# A minibinder on the helical face of a DUF523 protein

Let's start with the surface the binder covers. The target is a DUF523 domain-containing protein from a Candidatus Bathyarchaeota archaeon, and the site is a mostly helical patch, hydrophobic in the middle and edged with charges.

Here is the target: MKPKVVISKCIEFDHSRWDGRIVSSEFVKRLNAYVDFEHVCPEVEIGLGVPRNPIRIVSTDGKLRLMQLTTDLDVTDKILSFTRSFLDSLPEVDGFILKSRSPTCAIKDAKVYLSKDQDVLRISKGPGFFGHTVLERFPLLAIEDEERLWNPRVGEDFMTKIFALAHSRKTKASDSSD

And here is the starting binder, 78 residues long: QEESEEEEEEKRALREEIYWLVLELMMKYRDDPAMQEKFLIIMKAAKKMSLEDLKEVLEGLKGGNYEEVIDKYSKKYQ

Every structure and binding effect here is computed, and none is measured.

The binder's first helix lies across target Phe27, Leu31, Tyr34, Met159 and Phe163. A loop passes target Lys170, and the second helix runs along target Thr160, Ala164 and His167. Each round changes the binder and compares it with the baseline, the best design so far.

## The two binder helices

We begin with p.Met43Glu/p.Lys47Tyr. In the second helix, Met43 rests on target Met159 and Thr160, and Lys47 forms a salt bridge with target Asp157. The predicted binding verdict is unfavorable. The binder shifts its pose, with Glu43 against target Pro152 and Tyr47 lacking a steady partner. Losing either the hydrophobic contact or the charge pair could be responsible.

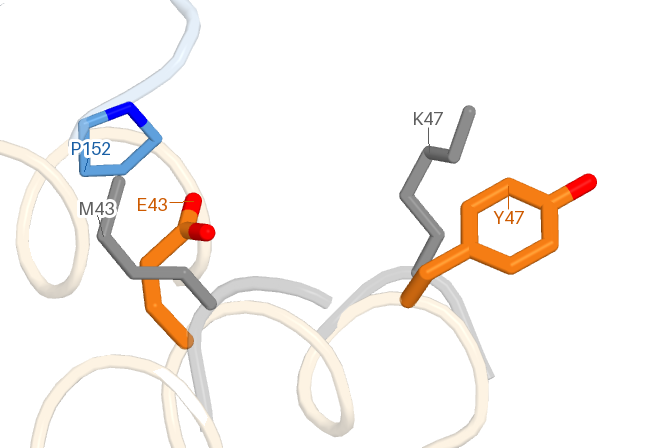
Here is p.Met43Glu/p.Lys47Tyr near target Pro152, with the old binder laid onto the new pose, old side chains gray, new ones orange and target residues blue. The close-ups each come from a single predicted structure, whose polar contacts are dashed; a bond that most other predictions lack is treated as absent in the text.

Under p.Met43Asn, which replaces that same methionine alone, modelled binding is worse. The binder has no reliable placement. A short polar side chain probably covers target Met159 and Thr160 poorly.

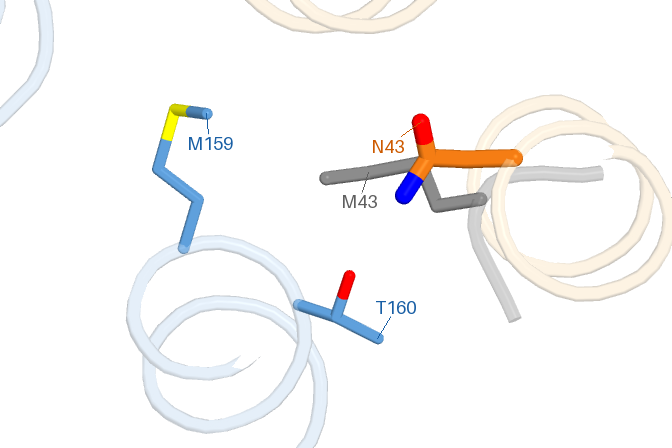
The p.Met43Asn variant is laid onto the earlier pose beside target Met159 and Thr160.

Next is p.Leu23Lys/p.Gln36Met. Leu23, in the first helix, touches target Tyr34 and Phe163, while Gln36, in the second, touches target His167. As far as predicted binding goes, the pair is highly detrimental, and the pose becomes uncertain. Burying a charge among aromatic rings is a likely cost, though Met36 may contribute.

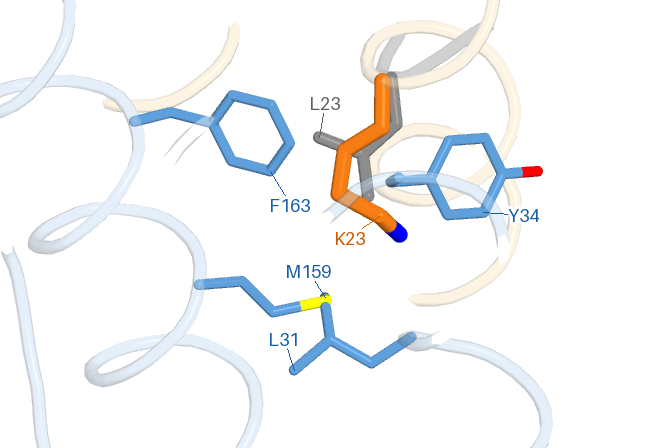
This view shows p.Leu23Lys with target Leu31, Tyr34, Met159 and Phe163.

With p.Arg15Ile, we replace a first-helix arginine that pairs with target Glu156. As a result, computed affinity increases greatly, and this becomes the baseline. Ile15 hardly reaches Glu156, but binder Arg12 takes over the salt bridge and lies against target Arg153, despite their like charges. Perhaps Arg12 serves this edge better, although the contacts don't fully explain so large a gain.

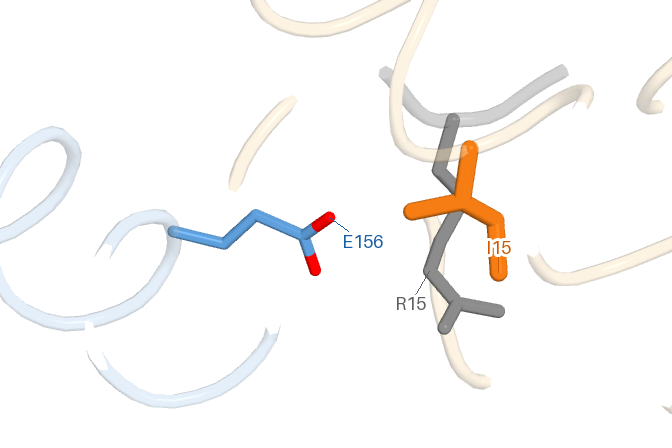
Here p.Arg15Ile appears beside target Glu156.

## The loop and the hydrophobic center

Now take p.Met27Tyr/p.Asp31Tyr. Met27 sits against target Lys2 and Tyr34, and Asp31, in the loop, only grazes target Lys170 in this baseline. Predicted affinity goes down. Both tyrosines keep those contacts, binder Glu24 meets target Tyr34, and binder Arg30 gains a backbone hydrogen bond with target Met1. Nothing in these contacts accounts for the decline.

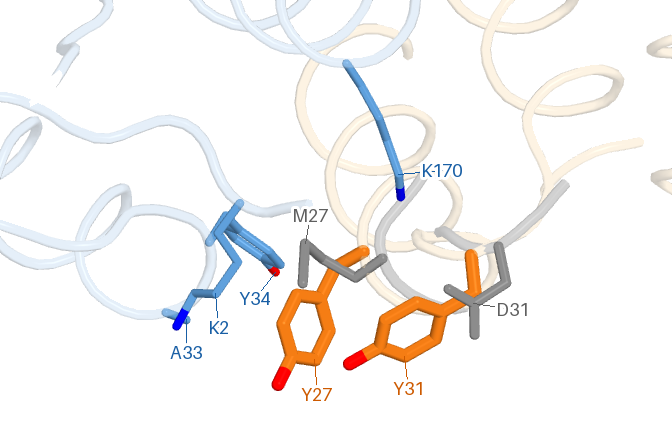
The pair p.Met27Tyr/p.Asp31Tyr is drawn with target Lys2, Ala33, Tyr34 and Lys170.

Consider p.Leu23Arg, where the leucine lies among target Tyr34, Met159 and Phe163. The computed verdict is strongly unfavorable, with no dependable pose. This change stands alone, so it supports the idea that the hydrophobic center rejects a positive charge.

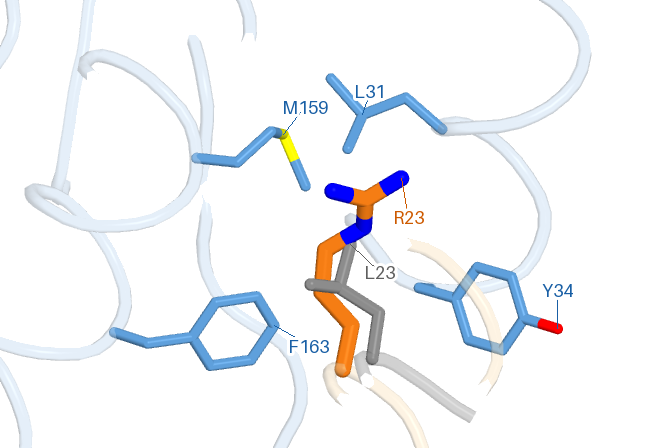
Target Leu31, Tyr34, Met159 and Phe163 surround p.Leu23Arg.

In the second helix, p.Leu40Arg replaces a leucine nestled against target Phe163, Ala164 and His167. Under this change, predicted binding is far worse, and the binder finds no settled position. Arginine is probably too long and polar for this spot.

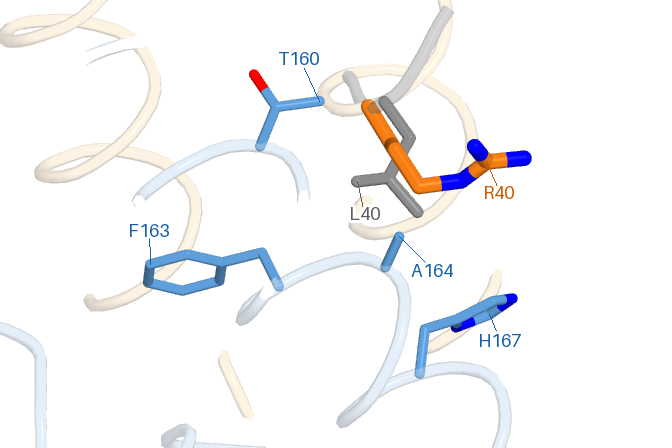
The p.Leu40Arg variant is laid onto the earlier pose by target Thr160, Phe163, Ala164 and His167.

Then comes p.Asp31Glu/p.Leu40Ile, involving that same leucine and the aspartate that brushes target Lys170. For modelled binding, the pair is beneficial, and we carry both forward. Glu31 forms a salt bridge with Lys170, and Ile40 keeps the leucine's three partners. Glutamate's extra reach plausibly helps, but we can't divide the credit.

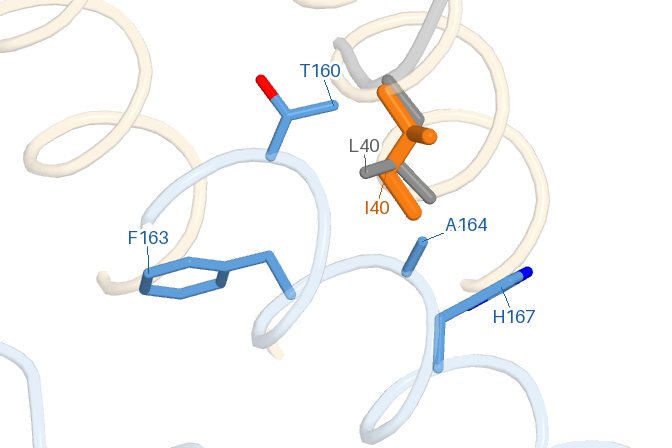
This is p.Leu40Ile against target Thr160, Phe163, Ala164 and His167.

With p.Glu31Met/p.Ile40Val, we revisit both the bridge to target Lys170 and the packing around target Ala164. Expected affinity decreases sharply, and no clear pose emerges. Methionine can't form the salt bridge and valine fills less space, so either could matter.

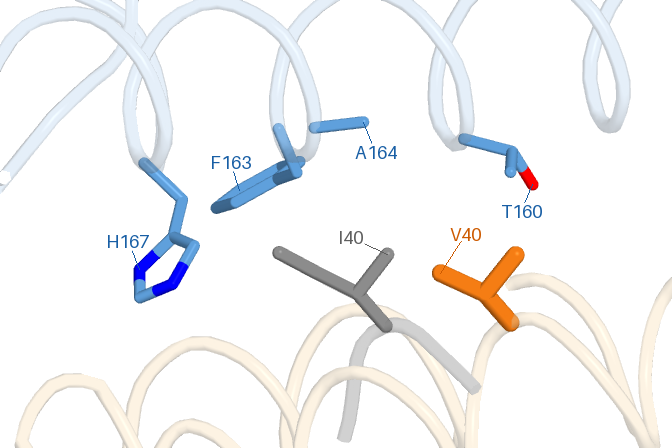
Here p.Ile40Val is shown with target Thr160, Phe163, Ala164 and His167.

Back in the first helix, p.Trp20Asp replaces a ring that spans target Phe27, Arg30, Leu31, Tyr34 and Met159. Predicted affinity for this variant goes far down, and its placement is unresolved. A small charged side chain presumably can't stand in for that broad hydrophobic surface.

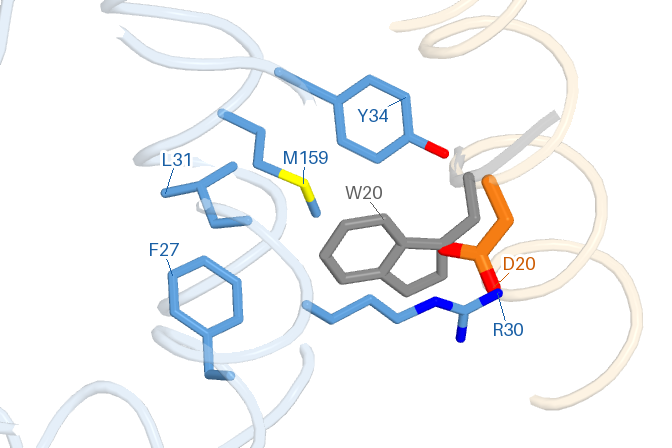
The p.Trp20Asp variant is laid onto the earlier pose by target Phe27, Arg30, Leu31, Tyr34 and Met159.

## The rim

Turn to p.Arg12Tyr/p.Met27His. Arg12 touches target Arg153 and pairs with target Glu156, while Met27 contacts target Lys2, Tyr34 and Phe163. The predicted verdict is neutral, so the baseline stays. Tyr12 keeps only Arg153, His27 keeps only Tyr34, and binder Glu24 joins it there. Relief from like-charge repulsion may offset the lost salt bridge.

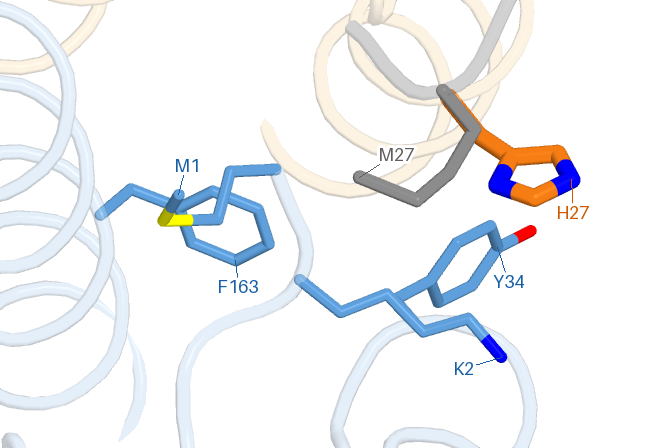
The view shows p.Met27His with target Met1, Lys2, Tyr34 and Phe163.

In p.Glu24Arg/p.Glu37Asp, both original residues are peripheral: Glu24 skims target Tyr34, and Glu37 skims target His167. Modelled binding is essentially unaffected, and neither change is kept. Arg24 remains marginal, while Asp37 lies against His167 and hydrogen-bonds to it. Such an exposed bond may gain little over bonding with water.

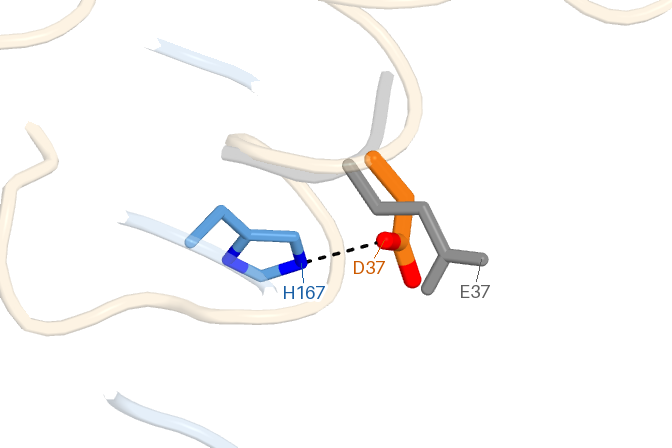
Here p.Glu37Asp is drawn next to target His167.

Now consider p.Tyr19Phe/p.Pro33Asp. Tyr19 leans on target Glu156 and Met159 and hydrogen-bonds to target Thr160. Pro33, at the start of the second helix, scarcely meets target His167. For predicted binding, the pair is beneficial and becomes the baseline. Phe19 keeps the packing without the hydrogen bond. Asp33 touches His167 and bridges to target Lys170, and binder Glu37 now hydrogen-bonds to His167. These polar contacts may explain the gain, though neither change is tested alone.

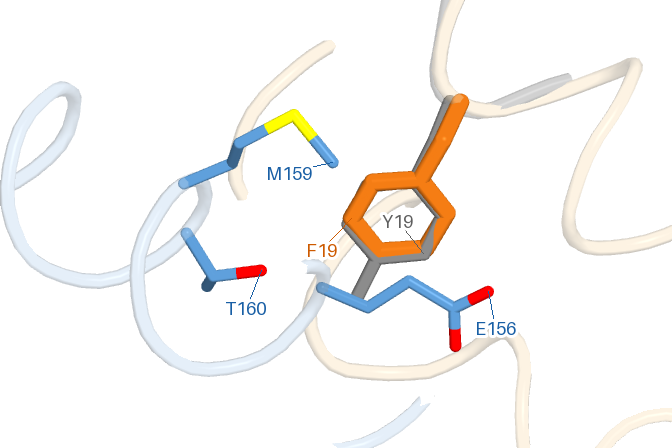
Target Glu156, Met159 and Thr160 are shown around p.Tyr19Phe.

## Binder position 23 and its neighbors

In p.Leu23Trp/p.Met43Tyr, Leu23 starts among target Tyr34, Met159 and Phe163, and Met43 on target Thr160. Computed affinity decreases steeply, with no trustworthy pose. Either bulky ring might hold the surfaces apart.

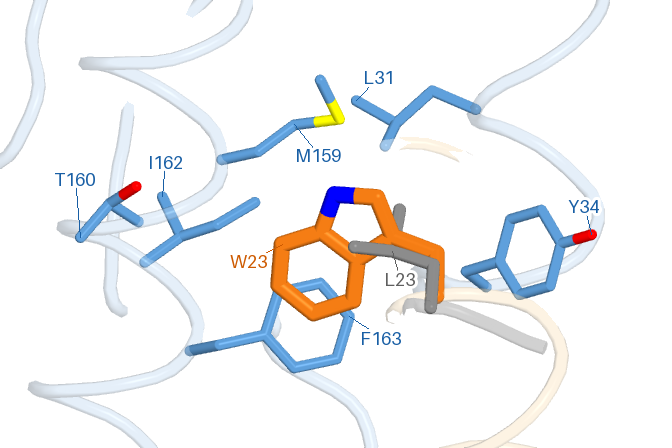
The p.Leu23Trp change is laid onto the earlier pose by target Tyr34, Met159 and Phe163.

Next, p.Leu23Phe/p.Met27Gln replaces that leucine and the methionine touching target Lys2, Tyr34 and Phe163. Predicted affinity goes down a long way. Phe23 retains the leucine's partners. Gln27 keeps only Tyr34 and adds a hydrogen bond to the backbone of target Ala33, while binder Glu16 loses touch with target Pro152. Crowding or weaker packing could be at work, but the contacts leave the size of the loss unexplained.

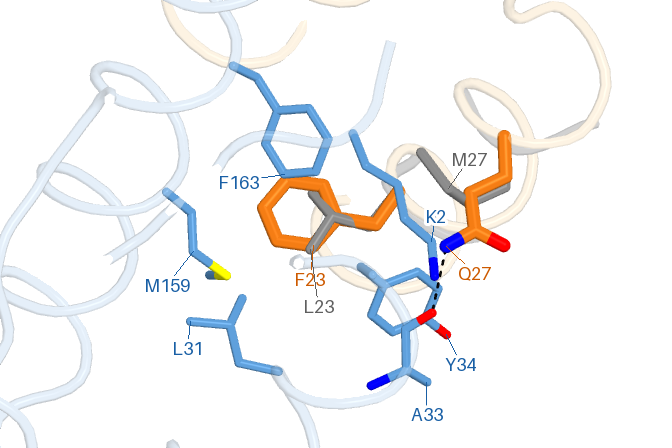
The pair p.Leu23Phe/p.Met27Gln appears with target Lys2, Ala33, Tyr34, Met159 and Phe163.

Take p.Leu23Ile/p.Lys47Arg, which involves the same leucine and a lysine now barely reaching target Asp157. The modelled verdict is neutral, and the baseline holds. Ile23 keeps target Tyr34 and Phe163 but loses Met159. Arg47 bridges to Asp157 and meets the like-charged target Arg153, which binder Arg12 no longer rests against. Gains and losses may cancel.

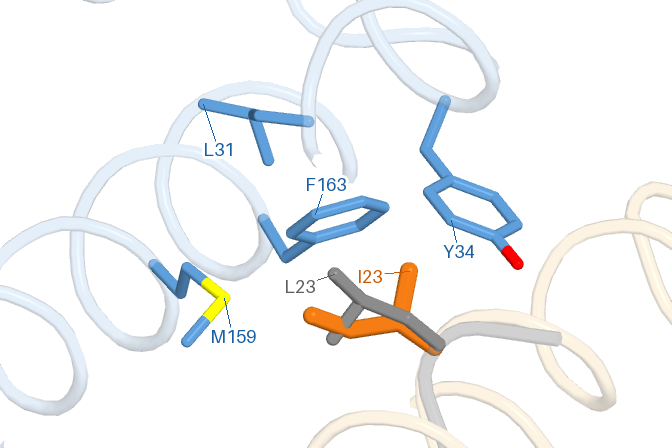
Here p.Leu23Ile sits among target Leu31, Tyr34, Met159 and Phe163.

Under p.Leu23Met, again replacing the leucine on target Tyr34, Met159 and Phe163, predicted binding is about unchanged, so leucine stays. Methionine reaches all three partners, probably because it is similar in size and flexible.

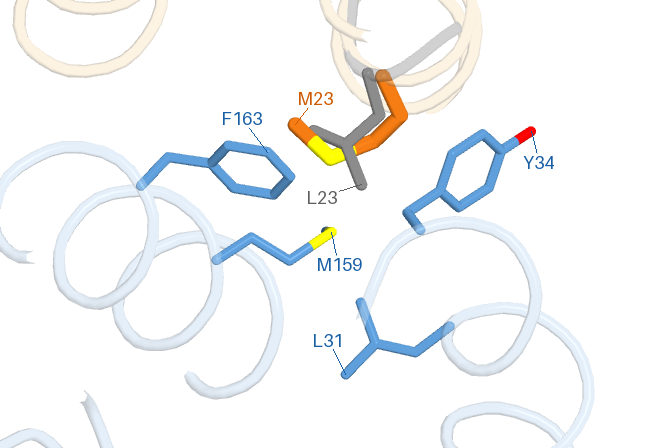
This close-up shows p.Leu23Met with target Leu31, Tyr34, Met159 and Phe163.

## What this surface asks for

The best design carries p.Arg15Ile/p.Tyr19Phe/p.Asp31Glu/p.Pro33Asp/p.Leu40Ile. It is predicted to bind far better than the start, with a confidently modelled interface.

Its sequence is: QEESEEEEEEKRALIEEIFWLVLELMMKYREDDAMQEKFIIIMKAAKKMSLEDLKEVLEGLKGGNYEEVIDKYSKKYQ

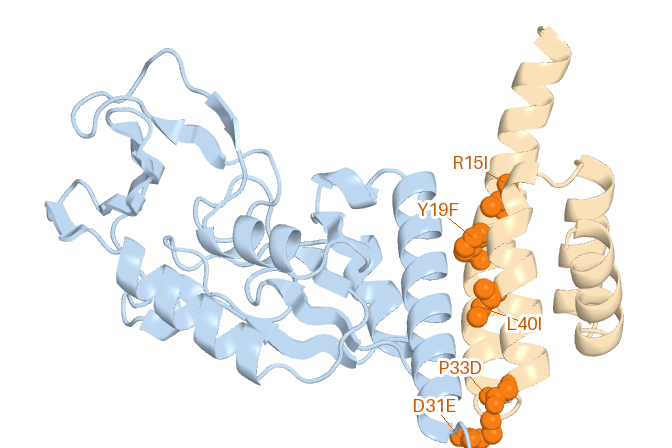
The whole complex shows the target in pale blue, the binder in pale orange and the changed side chains as orange spheres.

The predictions favor a hydrophobic center. Binder Trp20 covers the patch around target Phe27, Leu31 and Tyr34, with binder Phe19 beside it on target Met159. Binder position 23 suits a medium-sized, non-aromatic side chain: leucine, methionine or probably isoleucine. Binder Ile40 or Leu40 fits against target Ala164 and His167, and Met43 is the preferred residue tried over target Thr160.

At the rim, the predictions favor acidic binder residues at 31 and 33, facing target Lys170. They also favor isoleucine over arginine at binder position 15, with binder Arg12 pairing with target Glu156.

They argue against charges at binder positions 20, 23 and 40, and against small polar residues at 43. Aromatic rings at 23 also look risky, although they appear only alongside other changes.